Target, a tail fiber assembly protein from Enterobacteriaceae: MTIEYVWSPSTAGFYPIVEKDRLMAAGGWPDDGVDVTGEEYAALFPAPPGKYIDTLNGRPQWVDAPPLTHEQQVFAAEQLKANLRTEADTEISWRQDAVDIDIATVEETADLAAWKKYRVQLMRIDTSKAPDIEWPTQPEILVR

Starting design, a 64-residue minibinder: SLEEMERELRSLFRQSLRKYESGEITKKEAIKEYQPIQKEFMHKARTKEAADIINDLYIEFVLQ

Backbone model:
Amino acid sequence: MTIEYVWSPSTAGFYPIVEKDRLMAAGGWPDDGVDVTGEEYAALFPAPPGKYIDTLNGRPQWVDAPPLTHEQQVFAAEQLKANLRTEADTEISWRQDAVDIDIATVEETADLAAWKKYRVQLMRIDTSKAPDIEWPTQPEILVR
Amino acid sequence: SLEEMERELRSLFRQSLRKYESGEITKKEAIKEYQPIQKEFMHKARTKEAADIINDLYIEFVLQ
């Protein structure tokens, strides 16, 4: 029974001990970690239906604790939408350049159209409906 | 799927990291911005494999 992680009640995360020195140096190690064995960590999974991992009696345990507030969910959805928009803009920009100077491959031209369709679908997402949002599928997922 | 979850988390990862790389925010501010996002993914994780991926991405993010 070896301590392999700490649980941070304030961030609700597990932090591996083997990375402690590197994470501390980079500012990513929590101030409030409590020791967790590898056995304890593994035993938490699979997650019981309808429960969320959180802190109970100072330990990581499954609770019926409410998830993020609606405001927090909307904020997270807005961040995701912005990130996906930025990624789509990047994929469109260089492919549009290739088309504009007449060196685009057939695949690049098709991907450009697909990314443009994706971006339109993305911009239509209403984040106020978080967490019940159906995000459009990126073209790159289909290729991988 | 695990692949879809990882892709979504990496997209959010990349946006926060880009702010740090451009000098808009410090690394500590980037970590603070990322931690609530990681928490939501961990909240939805149902298997040890999903949790392990989420933990690994945090380490990758911080050590960039």
């Amino acid at each position: 029974m070896t301590i392999e992680y700490v649980w941070s009640p304030s961030t609700a995360g597990f932090y591996p001990i083997v990375e402690k020195d590197r994470l501390m140096a980079a500012g990513g190690w929590p101030d409030d970690g409590v020791d967790v064995t590898g056995e304890e960590y593994a035993a938490l999974f699979p997650a019981p239906p309808g429960k969320y991992i959180d802190t109970l009696n100072g330990r990581p345990q499954w609770v019926d604790a409410p998830p993020l507030t609606h405001e927090q969910q909307v904020f997270a959805a807005e961040q995701l939408k912005a990130n996906l928009r930025t990624e789509a803009d990047t994929e469109i920009s260089w492919r549009q350049d290739a088309v504009d100077i007449d060196i685009a491959t057939v695949e690049e031209t098709a991907d450009l159209a697909a990314w443009k369709k994706y971006r339109v679908q993305l911009m239509r997402i209403d984040t106020s409906k978080a967490p019940d949002i159906e995000w459009p599928t990126q073209p790159e997922i289909l290729v991988r | 799927s695990l692949e879809e979850m990882e892709r979504e988390l990496r997209s959010l990862f990349r946006q926060s990291l880009r702010k740090y790389e451009s000098g808009e925010i410090t690394k500590k501010e980037a970590i603070k911005e990322y931690q609530p996002i990681q928490k939501e993914f961990m909240h939805k994780a149902r298997t040890k494999e999903a949790a392990d991926i989420i933990n690994d991405l945090y380490i990758e993010f911080v050590l960039q």

The site centred on target strands carrying Tyr15 and Tyr52, together with nearby loops and helices bearing Leu23, Tyr41 and Phe45. The binder met it with helix 2, helix 3 and the loop between them. All structures were computer models, and the effects on binding were predicted from them rather than measured. Each trial was compared with the parent, the best design up to that point.

In trial 1, the binder bearing Ile37→Thr + His43→Met + Asn55→Tyr + Tyr58→Gln was predicted to engage the target far less tightly than the parent. On helix 3, Tyr55 reached target Gly13 and Phe14 but gave up a hydrogen bond to Tyr41. Gln58 stayed against target Tyr15 while losing Leu23 and Gly28, plausibly a costly change. On helix 2, Met43 preserved the contact with target Tyr52, and position 37 remained outside the interface.

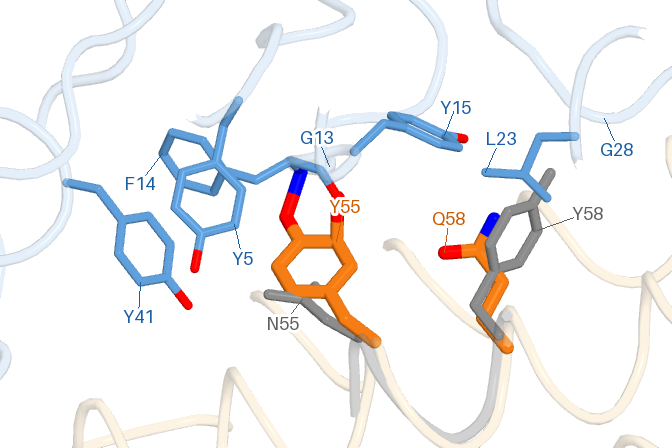
Asn55→Tyr and Tyr58→Gln with target Phe14, Tyr15, Gly28 and Tyr41; old side chains are gray, new ones orange and target residues blue. Dashes in these pictures mark polar contacts in a single prediction; some don't hold up in repeat predictions, and the text doesn't count them.

In trial 2, incorporating Leu2→Gln + Arg7→Met + Ala51→Arg + Asp52→Glu was expected to reduce affinity sharply. Neither helix 1 position made steady contact. On helix 3, Arg51 extended beyond target Phe45 to Phe14 and Ile53, while binder positions 52 and 55 lost their hydrogen bonds to target Tyr41. Placing a charge among hydrophobic residues may have added to the cost.

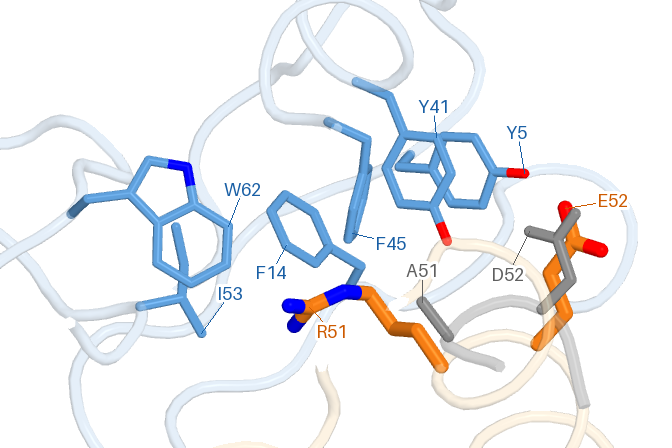
Ala51→Arg and Asp52→Glu with target Phe14, Tyr41, Phe45 and Ile53.

With Gln35→Thr + Glu40→Trp + Asp52→Gln + Ile59→Met in place, the trial 3 binder was predicted to underperform the parent badly. Trp40 found a new target patch around Leu68, and Met59 added target Leu23 to Pro16 and Glu19. However, Thr35 and Gln52 lacked their predecessors' hydrogen bonds to target Tyr15 and Tyr41, and binder His43 left target Tyr52. The added surface apparently did not compensate.

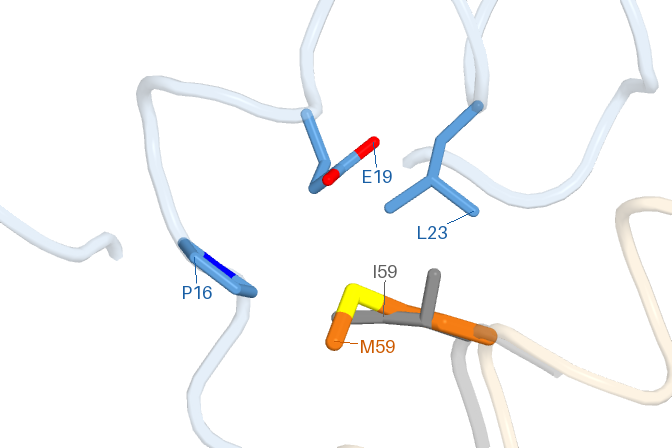
Ile59→Met with target Pro16, Glu19 and Leu23.

With Ala45→Tyr in trial 4, the binder's computed hold loosened greatly. This loop alanine had lain at the fringe of target Phe45, Ala47 and Trp62, whereas tyrosine found no lasting partner. Binder Gln35 also lost its hydrogen bond to target Tyr15. The ring may have been too bulky for the loop to sit as before.

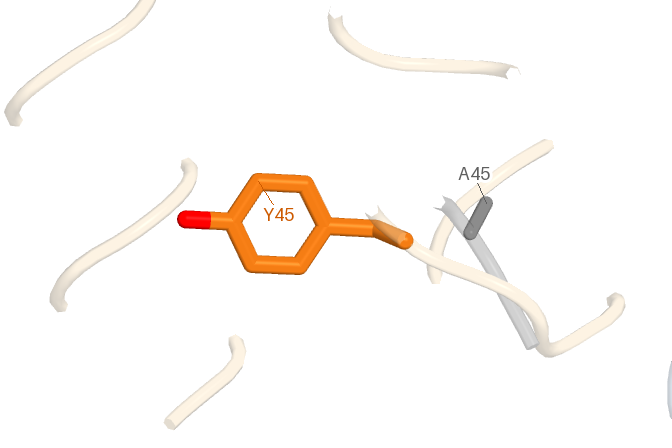
Ala45→Tyr, with no target residue near enough to draw.

In trial 5, the modelled interaction of the Met42→Leu variant gained strength over the parent. Methionine on helix 2 had only grazed target Ile53. Leucine settled against both Ile53 and Phe14, and binder His43 also came to rest on target Ile53. A compact, branched side chain seemed to fit this hydrophobic strand surface better. The variant became the parent.

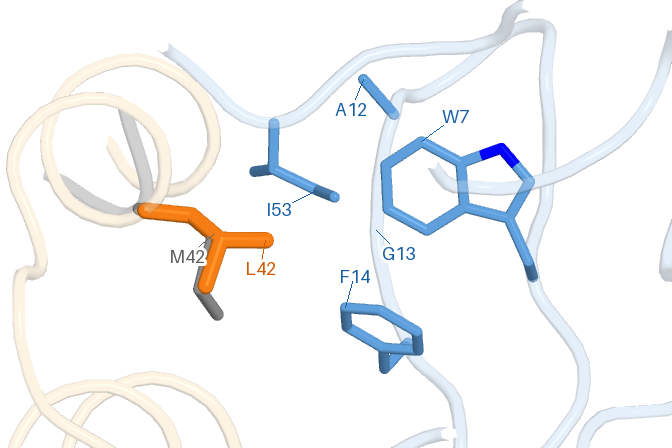
Met42→Leu with target Trp7, Phe14 and Ile53.

The trial 6 binder, bearing Gln15→Thr, was predicted to engage the target about as tightly as the parent. Glutamine on helix 1 had brushed target Gln79 and Asn83, and the shorter threonine made no steady contact, suggesting that the original touch contributed little. The parent was retained.

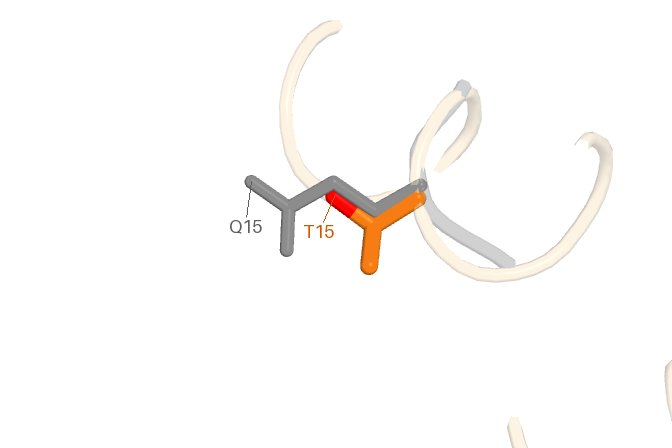
Gln15→Thr, with the old binder overlaid on the new pose and no target residue near enough to draw.

Incorporating Gln15→Asn in trial 7 left predicted affinity essentially unaltered. The shorter amide kept only a faint contact with target Asn83. It seemed to offer nothing beyond glutamine and was not adopted.

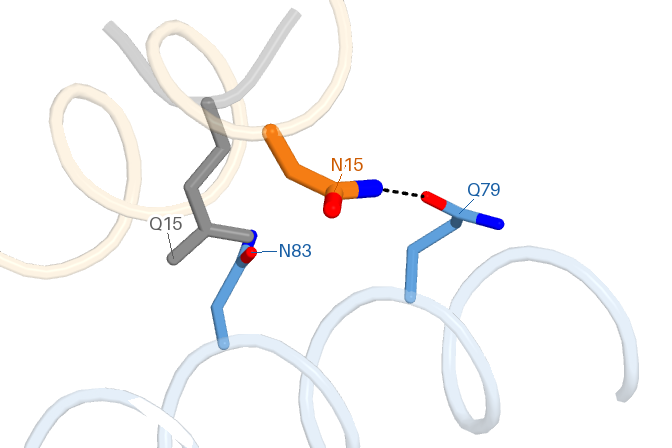
Gln15→Asn with target Gln79 and Asn83.

With Arg46→Glu + Asp52→Tyr + Asn55→Met + Tyr58→Ile in place, the trial 8 binder was predicted to fall far short of the parent. The parent's loop residue Arg46 had hydrogen-bonded to the target backbone at Ala47, Pro48 and Lys51, its Asp52 and Asn55 to target Tyr41, and its Tyr58 to target Gly28. The variant could not be placed reliably, so its contacts were unknown. A glutamate side chain cannot donate hydrogen bonds as arginine does, which offered one possible reason.

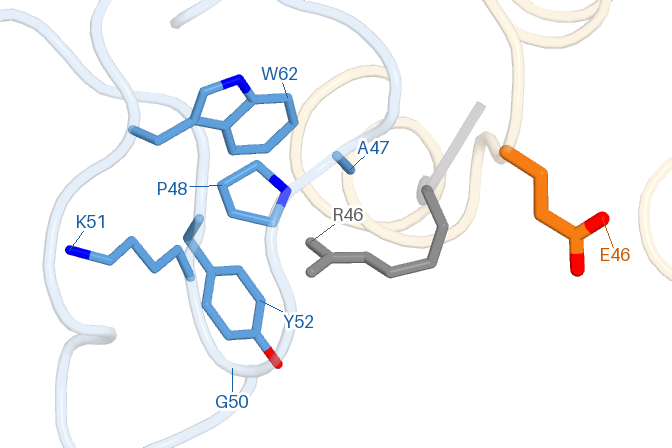
Arg46→Glu with target Ala47, Pro48, Lys51 and Tyr52.

With Gln15→Leu in trial 9, the computed hold tightened. Leucine lay against target Asn83, which glutamine had only skimmed. Elsewhere, binder Ile31 gained target Gly27 and Gly28, although binder Gln35 lost its bond to target Tyr15. Since threonine and asparagine had been neutral, the gain may have needed a larger nonpolar surface. Leu15 was carried forward with Leu42.

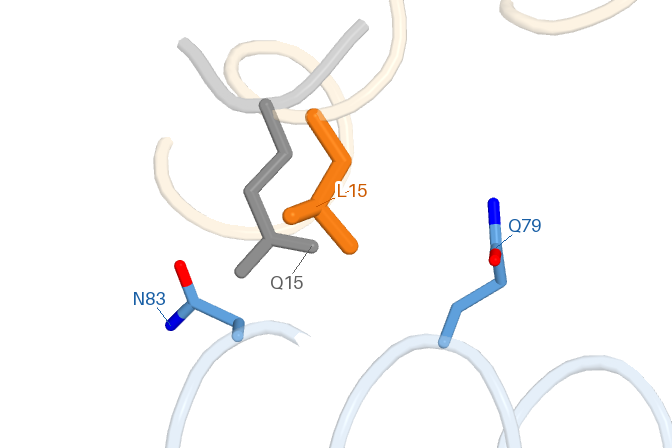
Gln15→Leu with target Gln79 and Asn83.

In trial 10, the modelled interaction of the Thr47→Ser variant lost strength against the parent. Both loop residues made only glancing contact with target Phe45, and binder Leu42 picked up target Gly13. The contacts did not explain the decline.

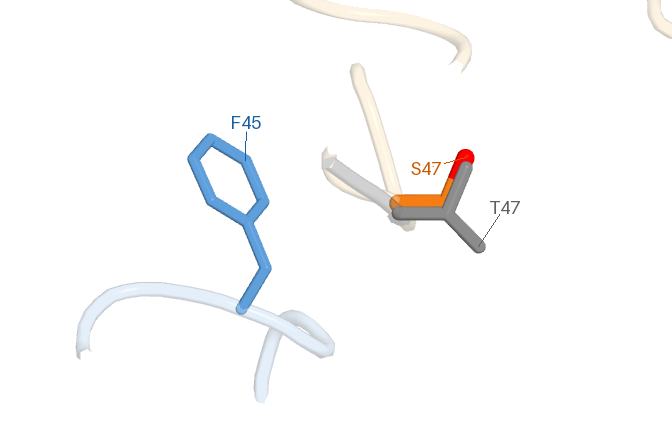
Thr47→Ser with target Phe45.

The binder bearing Tyr58→Ile in trial 11 was predicted to engage the target much less tightly than the parent. Tyrosine had rested on target Tyr15 and Gly28 and hydrogen-bonded to the Gly28 backbone. Isoleucine held no steady contact, and the binder shifted on the target. Hydrophobicity alone apparently could not replace the long ring and its hydroxyl.

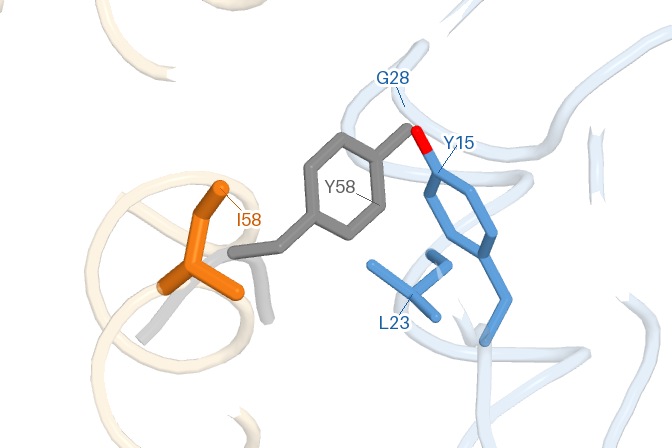
Tyr58→Ile with target Tyr15, Leu23 and Gly28.

In trial 12, incorporating Gln38→Arg + Thr47→Ser + Ala51→Val + Asn55→Ser was expected to boost affinity. Gln38 on helix 2 had scarcely reached target Phe14 and Tyr15, but arginine lay along Tyr15 and hydrogen-bonded to it and to the Phe14 backbone. Val51 nestled among target Phe14, Tyr41 and Phe45, where alanine had met only Phe45. Ser55 gave up the bond to target Tyr41, and binder Ser47, unfavorable alone, stayed peripheral. Arg38 and Val51 were the likeliest contributors, though neither was tested separately. All four substitutions passed into the parent.

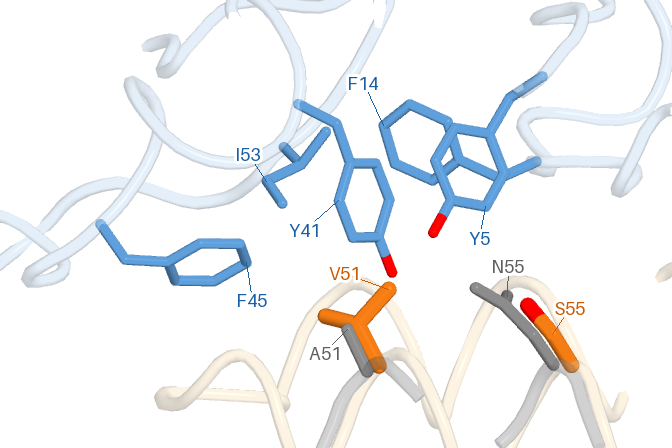
Ala51→Val and Asn55→Ser with target Phe14, Tyr41 and Phe45.

With Gln35→Tyr in place, the trial 13 binder was predicted to roughly match the parent, which was kept. The ring maintained contact with target Thr11 but lost the hydrogen bond to Tyr15, while binder Arg38 moved a bond from target Phe14 to Thr11. The glutamine's bond seemed dispensable, perhaps because Arg38 also held target Tyr15.

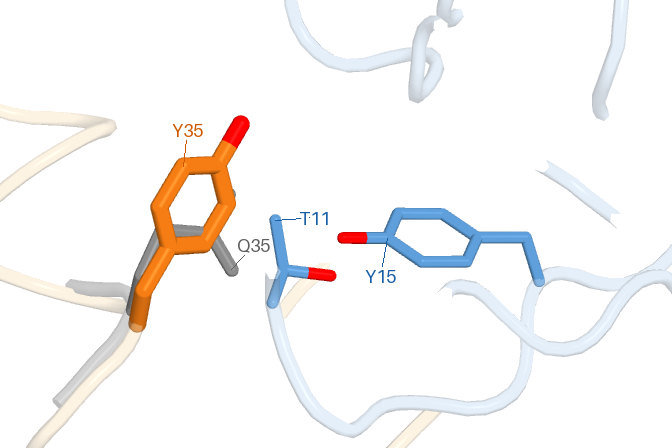
Gln35→Tyr with target Thr11 and Tyr15.

With Ile31→Trp + Gln35→Met + His43→Phe + Arg46→Gln in trial 14, the computed hold loosened markedly. Trp31 spread over target Ala26 to Gly28, and Phe43 added target Ala65. Hydrogen bonds, however, disappeared from position 35 to target Tyr15, from 43 to target Asp54, and from 46 to the target backbone at Pro48 and Lys51. Binder Tyr58 also lost its bond to target Gly28. Broader nonpolar contact seemed a poor exchange for these polar links.

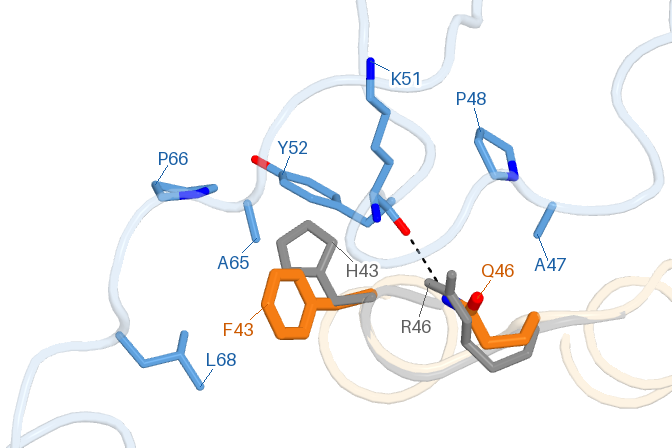
Arg46→Gln and His43→Phe with target Pro48, Lys51, Tyr52 and Ala65, the old binder overlaid on the new pose.

In trial 15, the modelled interaction of the Arg38→Ile + Lys39→Arg + Leu42→Val + Leu63→Val variant was weaker than the parent's. Both valines kept their target partners, Trp7 and Ile53 for position 42 and Arg22 for position 63. Binder Arg39 added a bond to the backbone of target Ser10. Ile38 lacked arginine's reach and its hydrogen bonds to target Phe14 and Tyr15, the most plausible source of the loss.

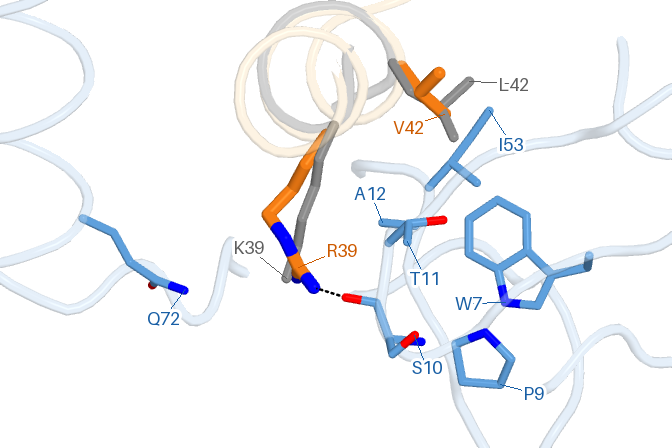
Lys39→Arg and Leu42→Val with target Trp7, Ser10, Ala12 and Ile53, the old binder overlaid on the new pose.

The trial 16 binder, bearing Ile31→Thr + Lys39→Arg + Leu42→Phe + Arg46→Thr, was predicted to engage the target far less tightly than the parent. Thr31 only skirted target Gly28, while Arg39 stayed on target Ala12. Phe42 met target Gly13 instead of Trp7 and Ile53, perhaps being too large for leucine's place. Thr46 made a main-chain bond to target Ala47 but lost the links to Pro48 and Lys51.

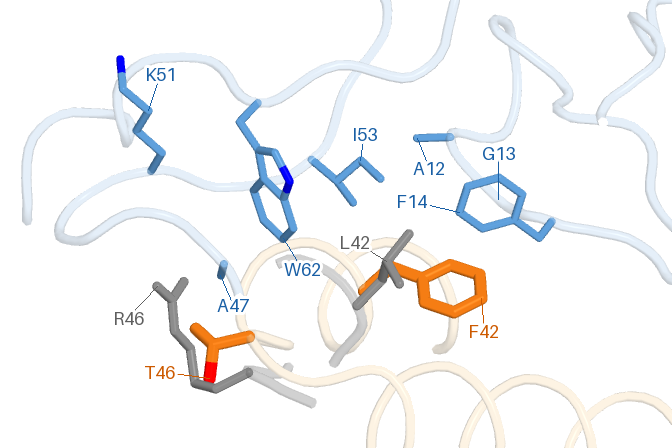
Arg46→Thr and Leu42→Phe with target Gly13, Ala47, Lys51 and Ile53.

The best design came from trial 12 and was predicted to bind far better than the start, with a confidently modelled interface. It carried Gln15→Leu + Gln38→Arg + Met42→Leu + Thr47→Ser + Ala51→Val + Asn55→Ser.

Final sequence: SLEEMERELRSLFRLSLRKYESGEITKKEAIKEYQPIRKEFLHKARSKEAVDIISDLYIEFVLQ

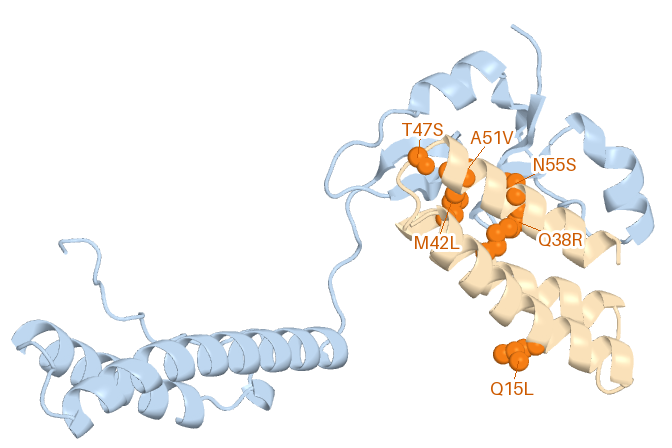
The final complex, with the target pale blue, the binder pale orange and side chains that differ from the start as orange spheres.

Overall, the predictions favored moderately sized nonpolar side chains combined with hydrogen bonds to the target backbone. Single substitutions supported leucine at binder position 42 against target Ile53, leucine at 15 against target Asn83, and tyrosine at 58 bridging target Tyr15 and Gly28. Combined substitutions pointed, less certainly, to arginine at 38 for target Phe14 and Tyr15, arginine at 46 for the target loop at Pro48 and Lys51, and valine at 51 among the target's aromatic rings. They also suggested keeping binder His43 and Asp52 as partners for target Asp54 and Tyr41, respectively. The predictions disfavored tyrosine at 45, isoleucine at 58 and serine at 47 on its own, along with combinations that put a charge at 51 or a ring at 42, or that traded the polar anchors for more hydrophobic bulk.